Q: The target is the sporulation protein YqfC from Hydrogenibacillus: MRRLRRWFEAGVRVAELPPDVVLDVPRVTAIGTVHLYLENHRGLEAFSATEIRFRTATGRLAVRGEELVLRALDPSEALVEGRIRSVDWDRSE

The starting design is an antibody Fv: VH: EVQLQQSGPELVKPGASVKISCKTSGYTFTDYYMYWVKQSLGKSLEWIGGNYPRIGFTTYKQFFKGKATLTVDKSSSTAYMELRSLTSEDSAVYYCARGGYGPKNAMDFWGQGTSVTVSS VL: DIVMTQSQKFMSTSVGDRVSVTCKSSQNVNNYLAWYQQKPGQSPKALIYSASNRASGVPDHFTGSGSGTDFTLTISNVQSADLAEYFCQQSSISPDTFGGGTKLEIK

Backbone model:
Amino acid sequence: MRRLRRWFEAGVRVAELPPDVVLDVPRVTAIGTVHLYLENHRGLEAFSATEIRFRTATGRLAVRGEELVLRALDPSEALVEGRIRSVDWDRSE
Amino acid sequence: EVQLQQSGPELVKPGASVKISCKTSGYTFTDYYMYWVKQSLGKSLEWIGGNYPRIGFTTYKQFFKGKATLTVDKSSSTAYMELRSLTSEDSAVYYCARGGYGPKNAMDFWGQGTSVTVSS
Amino acid sequence: DIVMTQSQKFMSTSVGDRVSVTCKSSQNVNNYLAWYQQKPGQSPKALIYSASNRASGVPDHFTGSGSGTDFTLTISNVQSADLAEYFCQQSSISPDTFGGGTKLEIK
Repeated sequence: MRRLRRWFEAGVRVAELPPDVVLDVPRVTAIGTVHLYLENHRGLEAFSATEIRFRTATGRLAVRGEELVLRALDPSEALVEGRIRSVDWDRSE
Repeated sequence: EVQLQQSGPELVKPGASVKISCKTSGYTFTDYYMYWVKQSLGKSLEWIGGNYPRIGFTTYKQFFKGKATLTVDKSSSTAYMELRSLTSEDSAVYYCARGGYGPKNAMDFWGQGTSVTVSS
Repeated sequence: DIVMTQSQKFMSTSVGDRVSVTCKSSQNVNNYLAWYQQKPGQSPKALIYSASNRASGVPDHFTGSGSGTDFTLTISNVQSADLAEYFCQQSSISPDTFGGGTKLEIK
């Protein structure tokens, strides 16, 4: 859980780090097909029972499925629950 | 039979902390969300936050971050809420309540409530 | 946060009447709407989940309806035991939020 600190302690330059470590990019953790934990979102853009869309540093992130709810919604974190079918990365460029 | 048994009333001074327990029985503790709800006199119900013990997740309404700490002890099927730095605004009845998955379940079982009174 | 509005704070009725308690959300919550009954001195009790489904052990004279933003709890053939406060609650988008409550008085 201290990979970022270890890399900086070793003198690793920013260009040598994985993008998700250097940039404030979204991080998705799926727990089965029922829960999806999202880190580093920049706000809720749209919500329905079949689609939840977030703004991120790298574009839009959409969670699609059925019976979707937001069990947690913080400024940069969220927990989606439901029958999750897909996670789609909709980059603006 | 599903039961949620809360700890007894608390009368405390401003600045103190309290820890409320919610001991559960009659169901599998890790299969449900555990929520905490505040009800001040003459006011509606206010959601504080919750735990989902199966996945180790805890969430808070933003206002209660730094005020409340929600924990669980799976071995005793008990949920806890600690309230810190108490003021008169924290005087209320506090409930634990069980919640299920998805839209199918409300908070279907509630504790009896714990009265917290903060007096100067 | 989603604001849940119960525009009627108090309602007065007679045994045998039909009463409708309304609840509006500030945005679409689909059918992720629950109703609770709180009798004086007691904890809240779930009546309705998913807008229209009765919780276990709830009498069939309680009926929930609506979706999206407009919801109604209907109490048909009101009984003296229905003296209580009724709250709606959304669970679509965290934080969960409750309506301000509707107190039902029985004449």

How does it sit on the target?

A: Every structure and effect described here comes from computational prediction, with no binding measurements behind it. Numbering is sequential along each chain. Binder residues carry VH or VL, and unlabelled residues are the target's.

The Fv lies across the target's strands. VH Tyr33 hydrogen-bonds to His35 and Glu81, while CDR-H2 covers Ile31, His35, Tyr37, Ala72 and Leu79. In CDR-L3, VL Ser92 and VL Ser94 pair backbone to backbone with Leu70. Framework residue VH Lys65 forms a salt bridge with Asp74.

Q: What does mutating VH Tyr101 to Pro do?

A: This CDR-H3 tyrosine rests against His35 and Glu81. Predicted affinity increases, and the mutation is kept. Proline only grazes Arg71 and Glu81, but VH Tyr33 gains packing against Glu81. Proline may help by restricting the loop's shape.

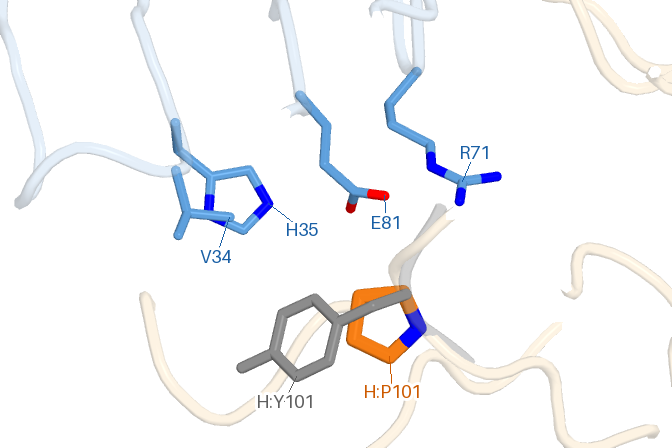
VH Tyr101 to Pro near His35, Arg71 and Glu81, with the old side chain gray, the new one orange and target residues blue. Only one of the repeated predictions is pictured each time, with dashes for its possible hydrogen bonds; the text counts only contacts that most of the models share.

Q: What about VH Phe57 to Leu, VH Gly102 to Ser, VL Tyr32 to Trp and VL Ser91 to Tyr?

A: VH Phe57 covers Tyr37, Ala72 and Leu79, and the VH Gly102 backbone bonds to Arg71 and Glu81. VL Tyr32 meets Val69, while VL Ser91 brushes Val69 and Arg71. Predicted binding is weaker than for the best design so far, so the candidate is dropped. New hydrogen bonds form, including to the Glu67 and Leu68 backbones, but leucine reaches only Leu79. Lost aromatic packing may outweigh the gains.

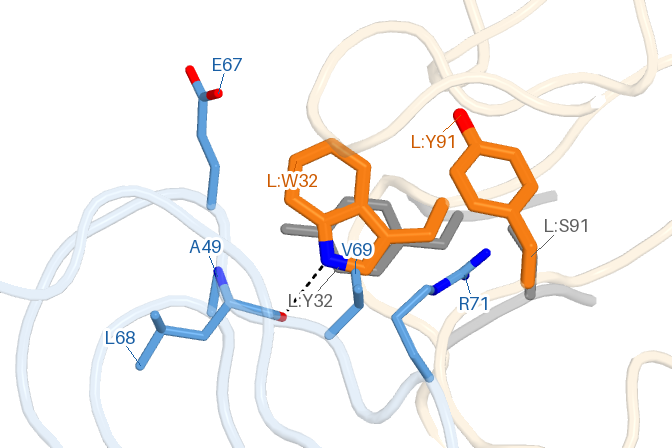
VL Tyr32 to Trp and VL Ser91 to Tyr near Leu68, Val69 and Arg71.

Q: And VL Ser92 to Ala?

A: Besides pairing with Leu70, the serine touches Phe47. The mutation is predicted to be beneficial and carries forward. Alanine keeps both contacts, and VL Tyr32 gains packing against Phe47 and Leu68. Removing the hydroxyl probably suits this nonpolar patch.

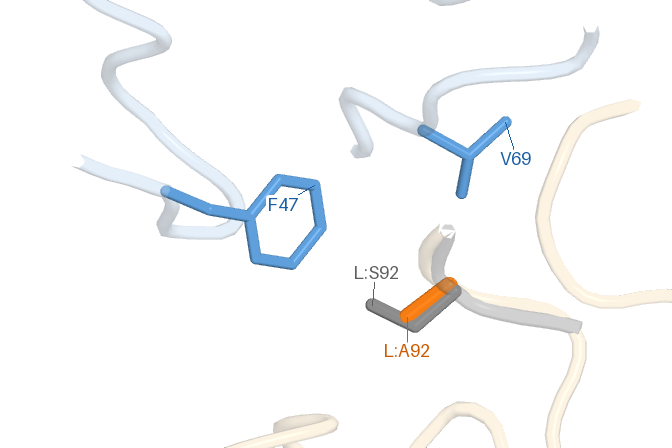
VL Ser92 to Ala beside Phe47 and Val69.

Q: How does VL Ser94 to Gln fare?

A: Serine bonds to the Leu70 and Arg71 backbones and lies against Arg71 and Ala72. Predicted affinity decreases sharply, so serine stays. Glutamine trades the Arg71 bond for one to the Leu73 backbone. The contacts do not explain so large a drop, though space may be tight.

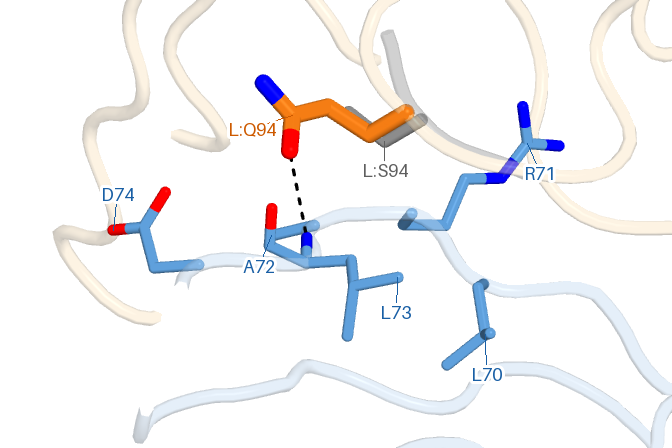
VL Ser94 to Gln along Leu70, Arg71, Ala72 and Leu73.

Q: What about VL Ile93 to Tyr?

A: Isoleucine nestles against Phe47 and Leu70. The mutation is predicted to be strongly deleterious and is discarded. No reliable placement emerges, perhaps because the ring is too bulky beside the paired backbones.

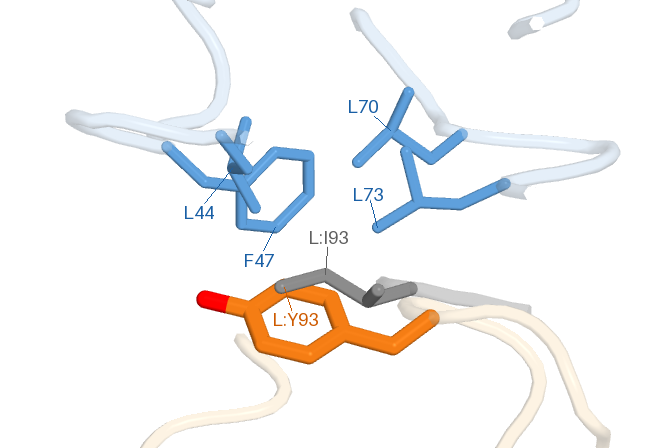
VL Ile93 to Tyr near Phe47 and Leu70.

Q: And VH Tyr33 to Ser with VL Ser94 to Ile?

A: The tyrosine bonds to His35 and Glu81, the serine to the Leu70 and Arg71 backbones. Predicted binding is much weaker, and neither is kept. The pose is too uncertain to read. Lost tyrosine bonds or crowding in CDR-L3 could be responsible.

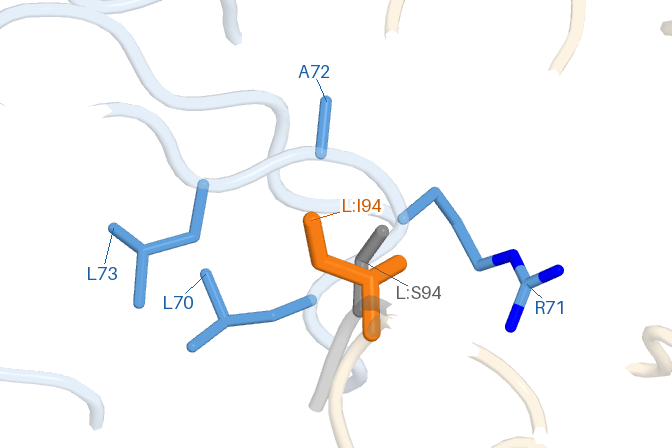
VL Ser94 to Ile near Leu70, Arg71 and Ala72.

Q: What happens with VH Pro103 to Glu and VL Asn30 to Gln?

A: The proline contacts Glu67, and the CDR-L1 asparagine skims Phe47, Ser48 and Ala49. Predicted affinity increases, and both are retained. Glutamine settles against all three residues and bonds to the Ala49 backbone, while glutamate sits near the like-charged Glu67. Glutamine's reach may help, but the two effects cannot be separated.

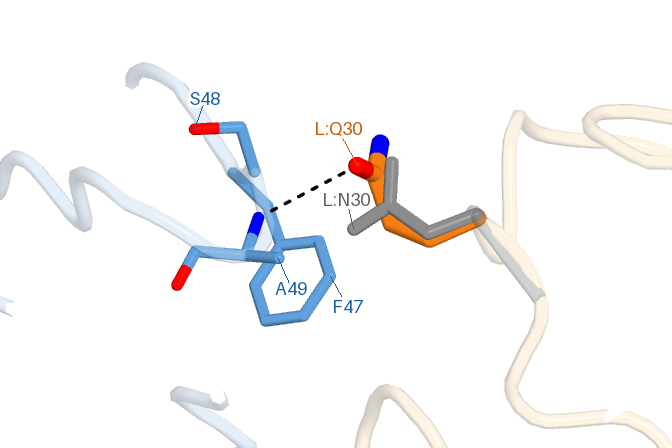
VL Asn30 to Gln beside Phe47, Ser48 and Ala49.

Q: How about VH Tyr33 to Arg, VH Tyr35 to Lys and VH Tyr52 to Ile?

A: VH Tyr33 bonds to His35 and Glu81, VH Tyr35 grazes Arg71, and VH Tyr52 leans on His35. This candidate is rejected, with far weaker predicted binding. Isoleucine still meets His35, but the hydrogen bonds vanish and both new positive charges lie near Arg71, which probably repels them.

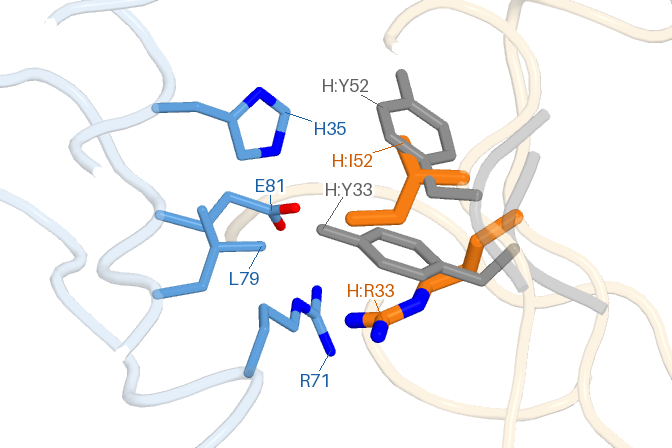
VH Tyr33 to Arg and VH Tyr52 to Ile near His35, Arg71 and Glu81.

Q: And VH Ile55 to Val, VH Pro101 to Arg and VL Gln30 to Trp?

A: The isoleucine touches Ile31, the proline brushes Arg71 and Glu81, and the glutamine spans Phe47 through Ala49. Predicted affinity decreases greatly, so none is adopted. Valine keeps Ile31 and arginine meets Glu81, but tryptophan loses Ala49. That loss, or a looser CDR-H3, may contribute.

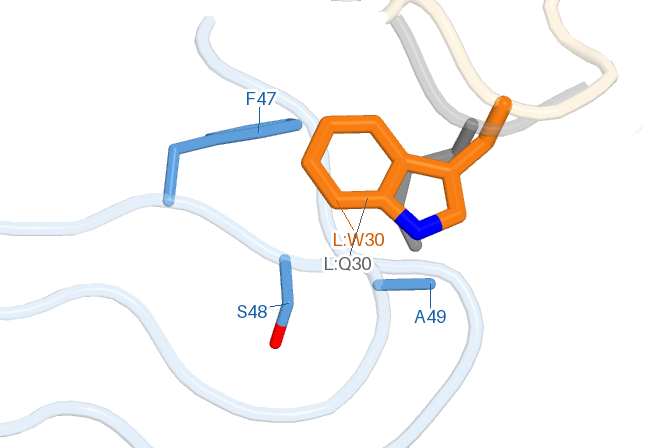
VL Gln30 to Trp beside Phe47, Ser48 and Ala49.

Q: What of VH Tyr35 to Trp, VH Gly102 to Arg and VL Tyr32 to Asn?

A: VH Tyr35 skims Arg71, VH Gly102 bonds to Glu81, and VL Tyr32 covers Phe47, Ala49, Leu68 and Val69. The set is predicted to be about neutral and is not kept. Tryptophan still only skims Arg71. Arginine adds packing against Val34, Glu81 and Gly82 and a Glu67 salt bridge, though it nears the positive Arg83. Asparagine just reaches Val69. Gains and losses plausibly cancel.

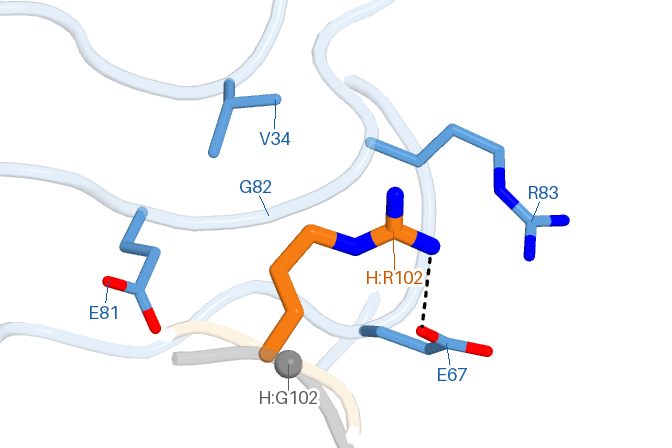
VH Gly102 to Arg among Val34, Glu67, Glu81 and Arg83.

Q: What about VH Gly99 to Asp, VH Gly102 to Ile and VL Ser94 to Ala?

A: VH Gly99 has no lasting contact, VH Gly102 bonds to Glu81, and VL Ser94 bonds to Leu70 and Arg71. Predicted binding is stronger, and all three carry forward. Aspartate forms a salt bridge with Arg71, isoleucine fits against Val34, Glu67 and Glu81 through Arg83, and VH Glu103 now pairs with Arg83. Alanine keeps the Leu70 bond but loses the one to Arg71. Charge pairing and added packing likely contribute together.

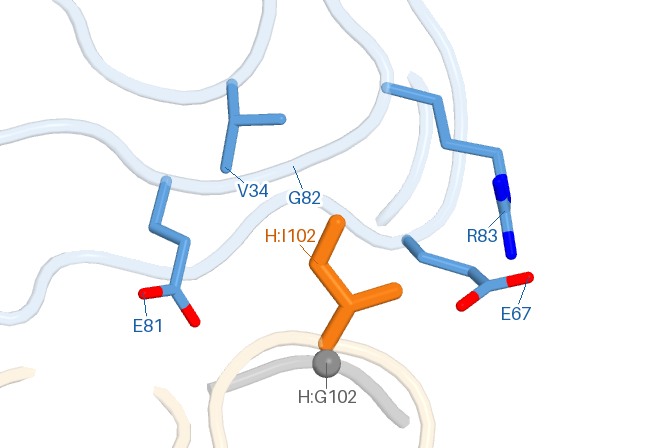
VH Gly102 to Ile among Val34, Glu67, Gly82 and Arg83.

Q: And VH Gly56 to Asp, VH Asn105 to Arg, VL Ser91 to Tyr and VL Asp96 to Glu?

A: VH Asn105 grazes Val69 and Arg71, VL Ser91 grazes Val69, and the others make no consistent contact. The combination is predicted to be beneficial and becomes the best design so far. Arginine lies against Val69, bonds to the Glu67 backbone and forms a salt bridge with Glu81, while the other three make little or no contact. These gains may offset its closeness to Arg71 and the loss of VH Ile102's Glu81 bond, although no candidate isolates this mutation.

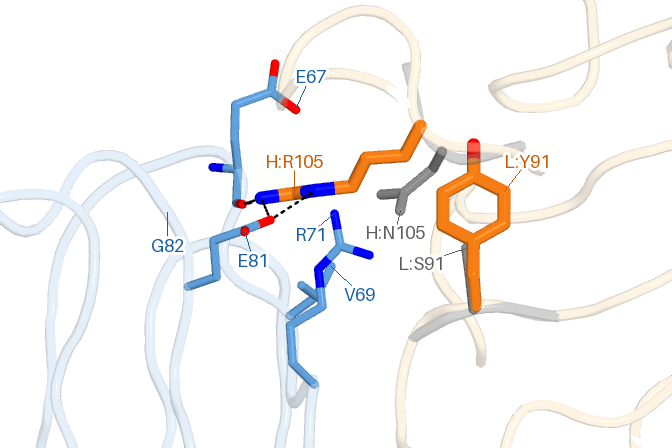
VH Asn105 to Arg and VL Ser91 to Tyr near Glu67, Val69 and Glu81.

Q: How do VH Tyr52 to Asn, VH Asp99 to Glu, VL Gln30 to Ser and VL Ala94 to Gln fare?

A: In that order, the old residues contact His35, Arg71, Ser48 with Ala49, and Leu70 through Ala72. Predicted affinity decreases steeply, and the set is dropped. Glutamate preserves the Arg71 salt bridge, but asparagine and serine hardly reach the target, and glutamine loses Ala72. Glutamine there was already predicted to be deleterious alone, and reduced packing elsewhere may add to that.

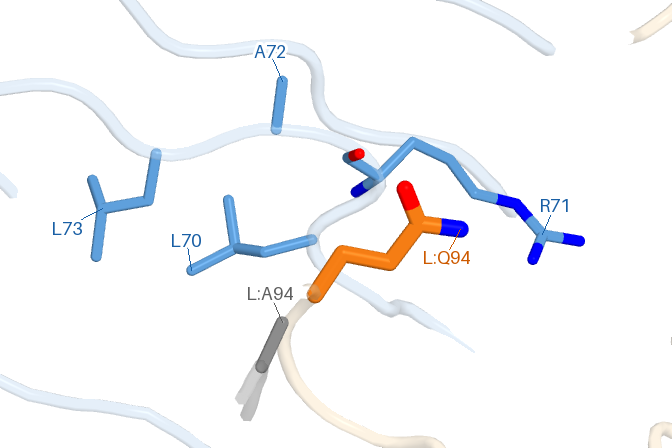
VL Ala94 to Gln along Leu70, Arg71 and Ala72.

Q: What does VL Tyr32 to Gly do?

A: The tyrosine spans Phe47, Ala49 and Glu67 through Val69, bonding to the Leu68 backbone. Without it, predicted binding is weaker, so it stays. Glycine makes no stable contact, and VL Gln30 loses Ala49, suggesting that the ring also supports its neighbor.

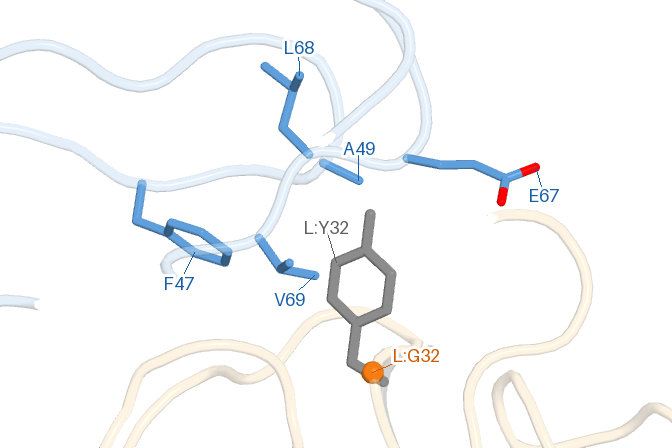
VL Tyr32 to Gly near Phe47, Ala49, Leu68 and Val69.

Q: And VH Ile102 to Val, VL Tyr32 to Glu and VL Ala92 to Gly?

A: The isoleucine touches Val34, Glu67 and Gly82, the tyrosine covers the patch just described, and the alanine meets Phe47 and Leu70. The mutations are predicted to be highly deleterious together and are discarded. Valine loses Val34, glutamate retains only Val69, and glycine loses Phe47. Thinner hydrophobic packing is a likely cause.

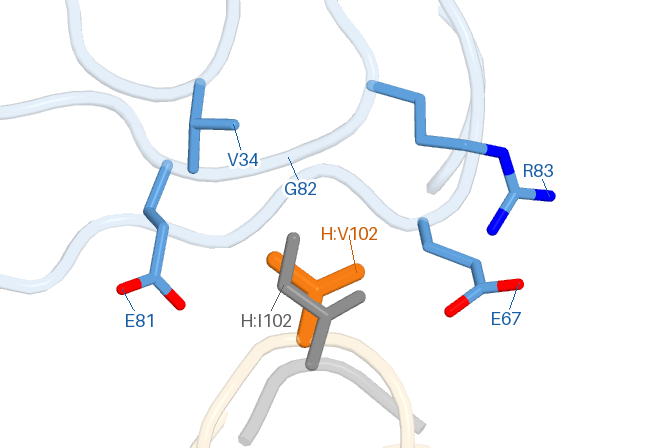
VH Ile102 to Val near Val34, Glu67 and Gly82.

Q: What about VH Tyr33 to Leu, VH Ile55 to Val, VH Arg105 to Ile and VL Ala94 to Gly?

A: The tyrosine bonds to His35 and Glu81, and the arginine to Glu67 and Glu81. The isoleucine contacts Ile31 and Leu79, and the alanine lines Leu70 through Ala72. Predicted binding is far weaker, and none is kept. With no dependable pose the cause is unclear, though removing two partners of Glu81 may matter.

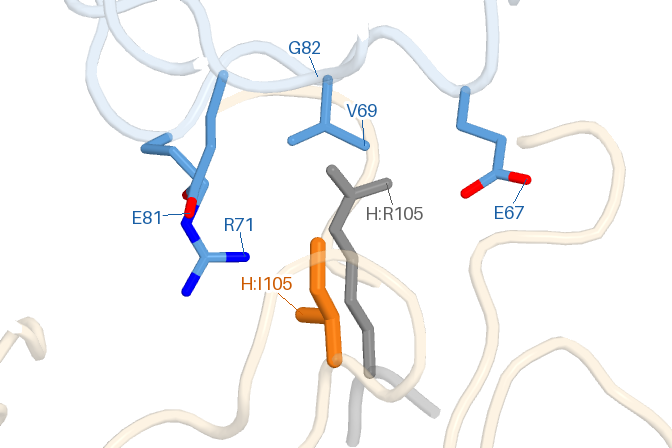
VH Arg105 to Ile near Glu67, Val69, Arg71 and Glu81.

Q: Which design is best overall?

A: It combines VH Asp56, Asp99, Pro101, Ile102, Glu103 and Arg105 on the heavy chain with VL Gln30, Tyr91, Ala92, Ala94 and Glu96 on the light chain. Its predicted binding is much stronger than the starting design's, and its interface is modelled with confidence.

Its sequence is: VH: EVQLQQSGPELVKPGASVKISCKTSGYTFTDYYMYWVKQSLGKSLEWIGGNYPRIDFTTYKQFFKGKATLTVDKSSSTAYMELRSLTSEDSAVYYCARDGPIEKRAMDFWGQGTSVTVSS VL: DIVMTQSQKFMSTSVGDRVSVTCKSSQNVQNYLAWYQQKPGQSPKALIYSASNRASGVPDHFTGSGSGTDFTLTISNVQSADLAEYFCQQYAIAPETFGGGTKLEIK

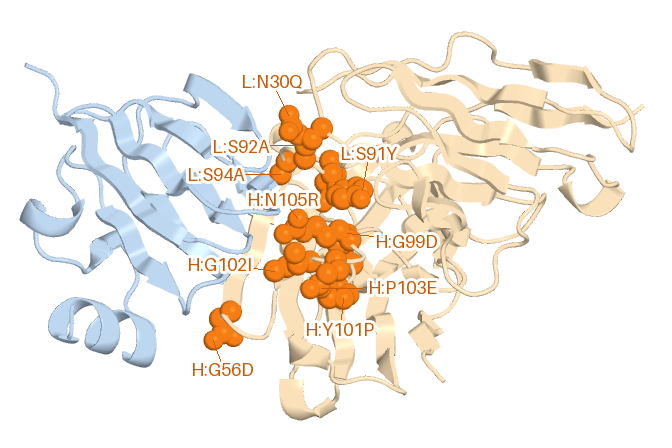
The final complex, with the target pale blue, the binder pale orange and mutated side chains as orange spheres.

Q: What does this target want from a binder?

A: The predictions favor backbone pairing with Leu70, using small side chains like VL Ala92 and VL Ala94 around an aliphatic VL Ile93. They favor aromatic coverage from VH Tyr33, VH Tyr52, VH Phe57 and VL Tyr32, with VL Gln30 reaching the Ala49 backbone. In CDR-H3, on the evidence of grouped mutations, they favor a hydrophobic VH Ile102 and complementary charges: VH Asp99 for Arg71, VH Glu103 for Arg83 and VH Arg105 for Glu81. They disfavor larger side chains at VL positions 93 and 94, removing the interface aromatics, and clustering positive charges in CDR-H1 beside Arg71.